# Nanobody substitutions against a LuxR family regulator

The target is a LuxR family two-component transcriptional regulator from Alphaproteobacteria.

Target sequence: MTTGTTQKSRILIADDHLLVREVVASYLATQRGAVVSGADTLTDALALIAKDGPFDLVMLDLAMPGMNGLGGLSQALAANAPRPVVLFSGQATRAVVFEALELGAAGFIPKNLSARSLLNAVKFVLSGEVFLPSNYFASHTTPVAAGPAGKALSAREVQVLRGVRNGLMNKEIARQLDLSEATVKMYVRAICSKLEVKNRTQAAILAAEVLPDQD

Starting nanobody, numbered sequentially along the chain: QVQLVESGGGSAQPGGSLRLSCAVSGSISNIHSLGWFRQAPGKQRELVARILKYVGEINYADSVKGRFTISRDNGWNTVYLQSNSLKPEDSAVYYCNVKTIDGEVVRIDNYWGQGTQVTVSS

Every structure and every effect on binding described here is computed rather than measured.

## Step 1: I101P/G103Y

Q: In the binder's CDR3 loop, I101 rests against target L206 and V210, and G103 grazes V210. Does I101P/G103Y make the binder stick better?

A: No, predicted binding worsens, and the variant cannot be placed reliably. Proline may distort the loop, or replacing glycine may restrict it.

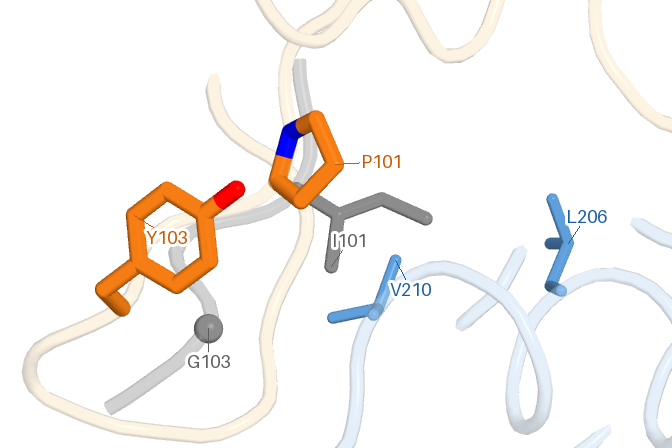
I101P/G103Y overlaid on the parent pose near target L206 and V210, with old side chains gray, new ones orange and target residues blue. Each close-up shows one of several predicted models, with close polar atoms joined by dashes; a bond that most other predictions lack is treated as absent in the text.

## Step 2: R107K/N110E

Q: Binder R107 lies against target G150, K151 and A152, while N110 skims G147 through A149. Is R107K/N110E an improvement?

A: No, predicted binding is about the same, so the parent sequence stays. Lysine preserves arginine's charge and contacts, which may explain the tolerance. E110 only brushes target A149.

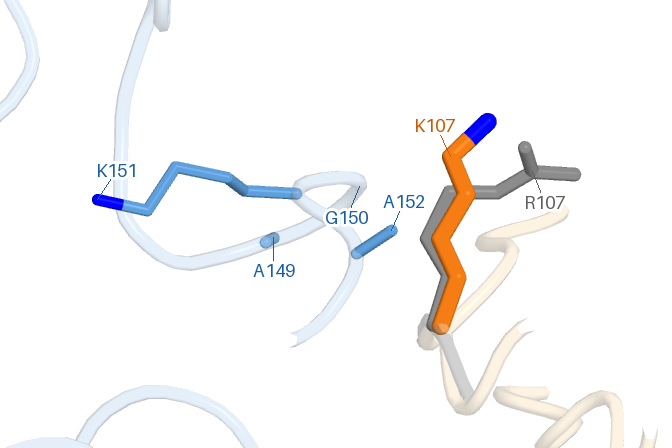
R107K beside target A149 through A152.

## Step 3: V55H/R107V

Q: Binder V55, in CDR2, touches target Q202 and L206, and R107 meets G150 through A152. Is V55H/R107V worth making?

A: Probably not; binding is predicted to fall sharply, with no dependable pose. Histidine may fit poorly against the target helix, or valine may lack arginine's reach.

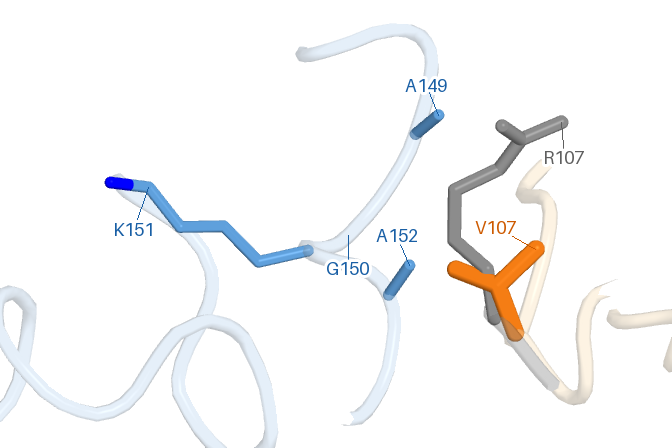
R107V overlaid near target A149 through A152.

## Step 4: Y54H/E57Y

Q: Binder Y54 contacts target L206 and E209, while E57 forms a salt bridge with K198 and a hydrogen bond to Q202. Is binding better with Y54H/E57Y?

A: No, it is predicted to be far worse, and the placement is uncertain. One plausible cause is that tyrosine cannot supply the negative charge that pairs with target K198.

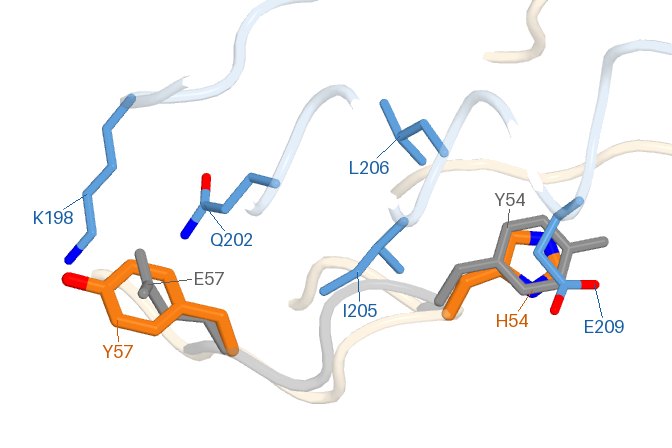
Y54H/E57Y overlaid near target K198, Q202, L206 and E209.

## Step 5: E104H/V106Y

Q: Binder E104 has no stable partner, while V106 touches target L153 and shares a backbone hydrogen bond with it. Does E104H/V106Y strengthen binding?

A: Yes, predicted binding improves, and this becomes the parent sequence. The binder shifts, its V105 takes over the backbone bond, and Y106 reaches target L153, V158, V210 and L211. The larger ring plausibly covers this hydrophobic patch better. H104 finds no steady partner, though its contribution cannot be excluded.

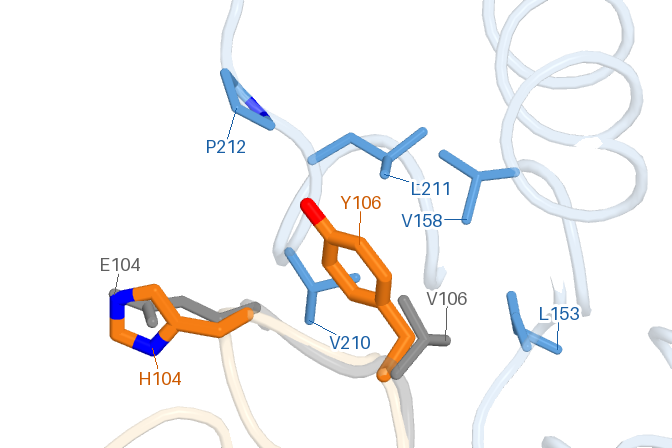
E104H/V106Y with target L153, V158, V210 and L211.

## Step 6: Y54L/E57Y

Q: Binder Y54 still meets target L206 and E209, and E57 engages K198 and Q202. Does Y54L/E57Y represent an improvement?

A: No, a large regression is predicted, without a trustworthy pose. Losing the salt bridge is again a suspect, though position 54 also changes.

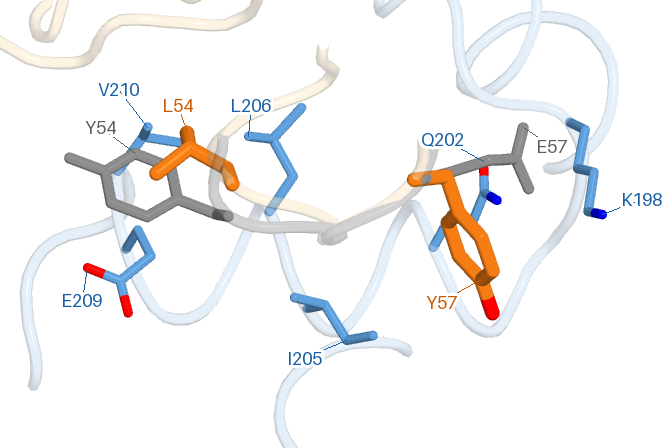
Y54L/E57Y overlaid near target K198, Q202, L206 and E209.

## Step 7: Y54N/R107W

Q: Binder Y54 leans on target L206 and E209, and R107 on G150 and K151. Is Y54N/R107W worthwhile?

A: Probably not; binding is expected to fall. No clear pose emerges, but asparagine offers less packing surface and tryptophan replaces a flexible, charged side chain, so either could hurt.

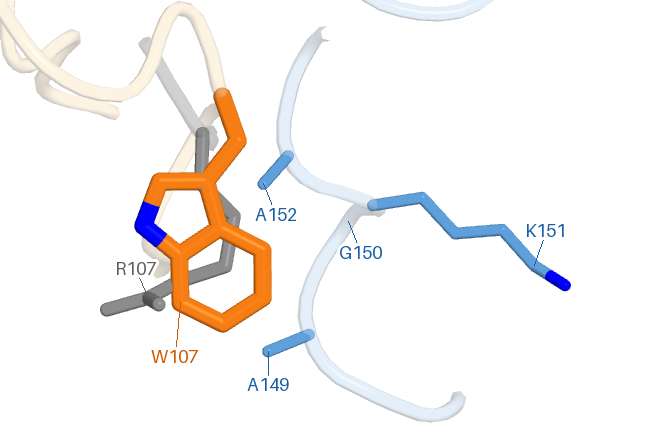
R107W overlaid near target A149 through A152.

## Step 8: E57Y/R107Q

Q: Binder E57 pairs with target K198 and Q202, while R107 borders G150 and K151. Does the nanobody bind better with E57Y/R107Q?

A: No, predicted binding is far worse, and the pose is unresolved. E57Y now accompanies a steep loss even with Y54 intact, suggesting that the glutamate matters, although it is never changed alone.

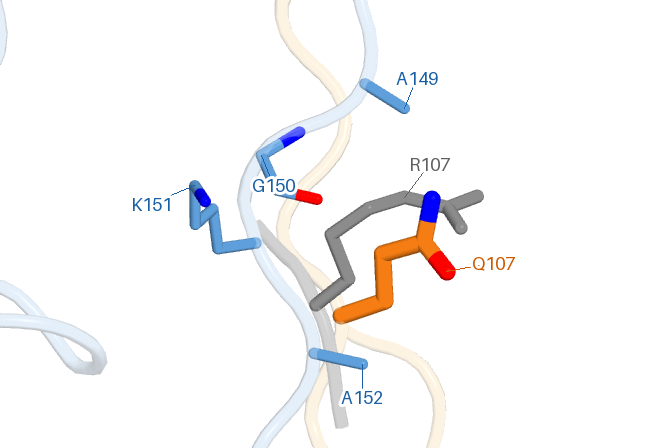
R107Q beside target A149 through A152.

## Step 9: I108L/N110D

Q: Binder I108 touches target L195 and E196 and makes a backbone hydrogen bond with G150, while N110 has no lasting contact. Does I108L/N110D tighten binding?

A: Yes, predicted binding improves, and both substitutions join the parent sequence. In a shifted pose, L108 keeps the packing and bonds to target A149 instead. D110 touches A149 and bonds to target G147, while Y106 bonds to target L153. These hydrogen bonds all link backbones, so better alignment of the loop may outweigh the loss of binder K99's salt bridge with target E196.

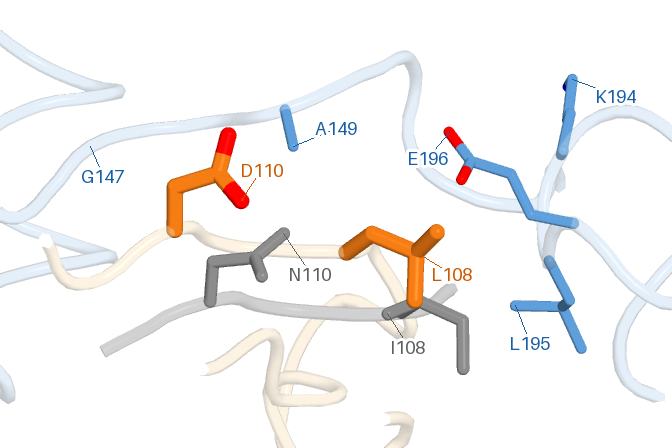
I108L/N110D with target G147, A149, L195 and E196.

## Step 10: Y106F/D110N

Q: Binder Y106 sits against target L153, V158 and L211, while D110 engages G147 and A149. Is Y106F/D110N an improvement?

A: No, a regression is predicted. F106 touches additional hydrophobic residues, but the binder moves and loses these positions' backbone bonds with target L153 and G147. N110 bonds to target P148 instead. Loop alignment may matter more here than extra packing.

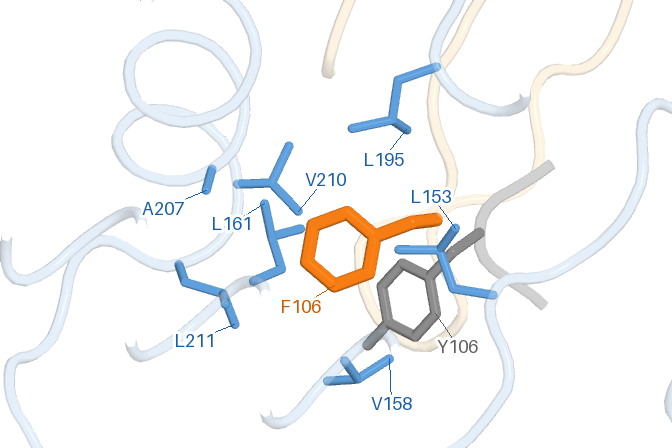
Y106F among target L153, V158, L161, L195, V210 and L211.

## Step 11: H32Y/Y106V

Q: Binder H32, in CDR1, hydrogen-bonds to the backbone of target L195 and E196, and Y106 covers L153, V158 and L211. Is H32Y/Y106V worth trying?

A: Probably not; a large loss of binding is predicted. Y32 keeps the bond to target L195 and touches L206, but loses the E196 bond. V106 reaches target L153 and L195 but not V158 or L211. Both losses may contribute.

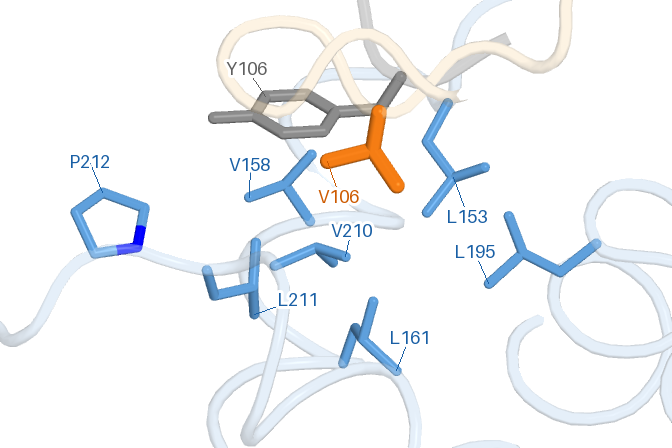
Y106V with target L153, V158, L195 and L211.

## Step 12: N30L/L108Y

Q: Binder N30 touches target V210, while L108 contacts L195 and E196 and bonds to A149. Is binding better with N30L/L108Y?

A: No, it is computed to be far worse, with no reliable placement. Tyrosine may be too bulky beside target L195, though N30L could also be responsible.

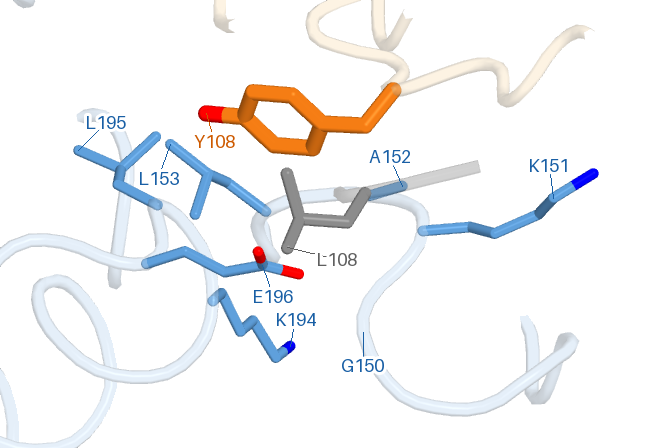
L108Y near target G150 through L153 and K194 through E196.

## Step 13: Y106V/L108I

Q: Binder Y106 meets target L153, V158 and L211, and L108 meets A149, L195 and E196. Does reverting them with Y106V/L108I help the binder stick?

A: No, predicted binding weakens. The pose shifts, V106 loses target L211, and I108 lacks the backbone bond to target A149. Binder K99 regains its salt bridge with target E196, which apparently does not compensate.

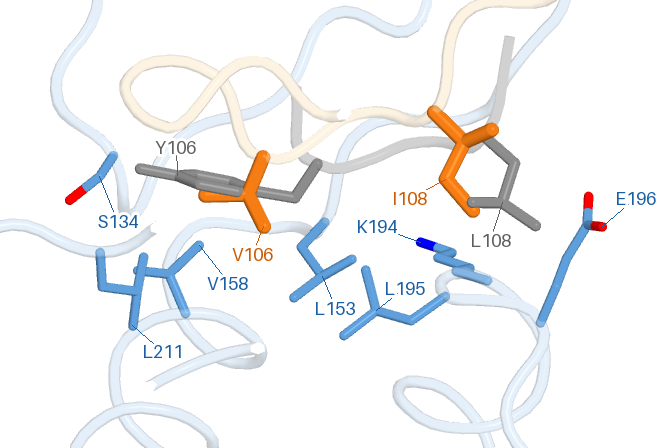
Y106V/L108I with target L153, V158, L195, E196 and L211.

## Step 14: Y54R/L108Q

Q: Binder Y54 touches target E209, and L108 nestles against L195 and E196. Does Y54R/L108Q improve on the parent sequence?

A: No, predicted binding drops steeply, leaving the pose in doubt. Polar glutamine may suit target L195 poorly, and any attraction between arginine and target E209 seems insufficient.

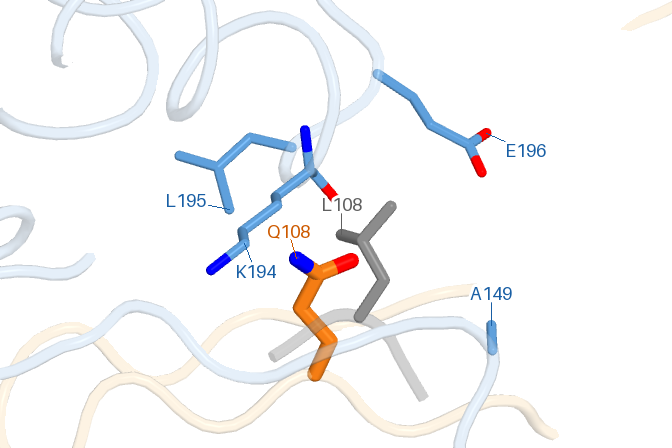
L108Q overlaid near target A149 and K194 through E196.

## Step 15: R107W/Y111L

Q: Binder R107 now forms a salt bridge with target E99, bonds to A95's backbone and lines P148 and G150 through A152. Binder Y111 touches target V144 and A146. Is R107W/Y111L worth it?

A: Probably not; binding is predicted to fall. W107 contacts target K123, K151 and A152 but cannot form the salt bridge, and L111 makes no consistent contact. Either loss could explain the decline.

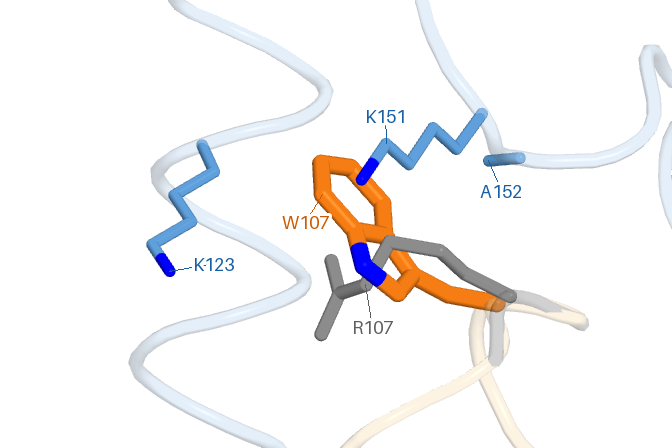
R107W with target K123, K151 and A152.

## Step 16: L52V/Y111N

Q: Binder L52 grazes target E196, V197 and Q202, while Y111 rests on V144 and A146. Does the nanobody bind better with L52V/Y111N?

A: No, modelled binding is worse. Neither new residue holds a target contact, and binder Y106 loses its backbone bond to target L153 as the pose moves. The ring at 111 may help keep the loop seated.

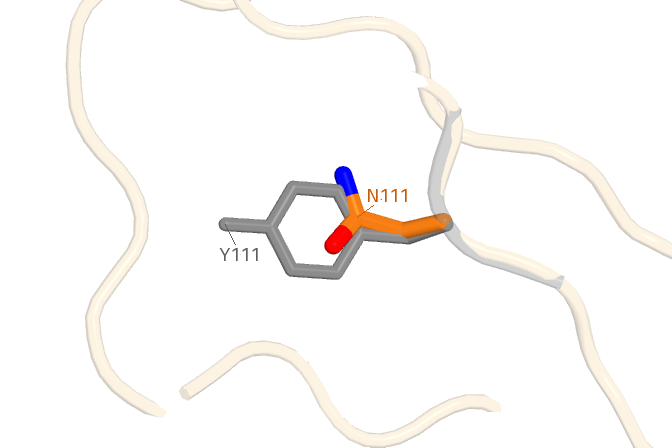
Y111N, with no target residue near enough to be drawn.

## Step 17: V55I/D109W

Q: Binder V55 contacts target Q202 and I205, while D109 only brushes A95 and G147 through A149. Does V55I/D109W make the binder stick better?

A: Yes, predicted binding improves greatly, and both substitutions are kept. I55 retains valine's partners, while W109 settles against target A95, F98, A146, G147 and P148. Its broad ring plausibly bridges helix and strand, a largely nonpolar surface ill suited to aspartate, although the two substitutions are not tested separately.

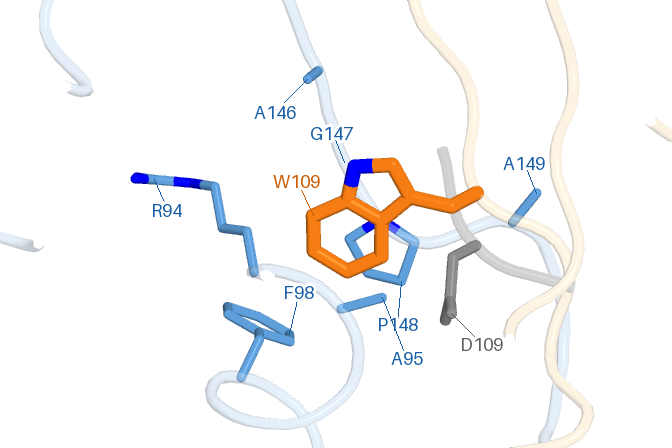
D109W among target A95, F98 and A146 through P148.

## The design with V55I/E104H/V106Y/I108L/D109W/N110D

The best design combines steps 5, 9 and 17. It has a confidently modelled interface and is predicted to bind far better than the starting nanobody.

Final sequence: QVQLVESGGGSAQPGGSLRLSCAVSGSISNIHSLGWFRQAPGKQRELVARILKYIGEINYADSVKGRFTISRDNGWNTVYLQSNSLKPEDSAVYYCNVKTIDGHVYRLWDYWGQGTQVTVSS

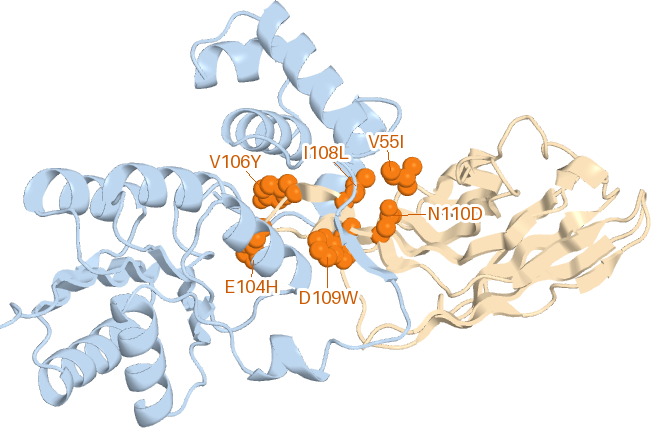
The final complex, with the target pale blue, the binder pale orange and the substituted side chains as orange spheres.

## What this target wants from a binder

The predictions favor a CDR3 that pairs its backbone with target G147, A149 and L153 while covering nearby hydrophobic surfaces. That means tyrosine at 106 against target L153, V158 and L211, leucine at 108 against L195, and tryptophan at 109 against A95 and F98. They also favor a long, positive side chain at 107 near target E99, aspartate at 110 and tyrosine at 111.

Elsewhere, the favored binder keeps H32 and R50 directed at target E196, E57 paired with target K198, and Y54 and an aliphatic residue at 55 along the target helix containing Q202 and E209.

The predictions disfavor tyrosine at 32 or 57, replacing Y54, removing the charge at 107, shrinking 106 or 111, tyrosine or glutamine at 108, and I101P/G103Y. Because every step changes two residues, each preference at a single position remains an inference.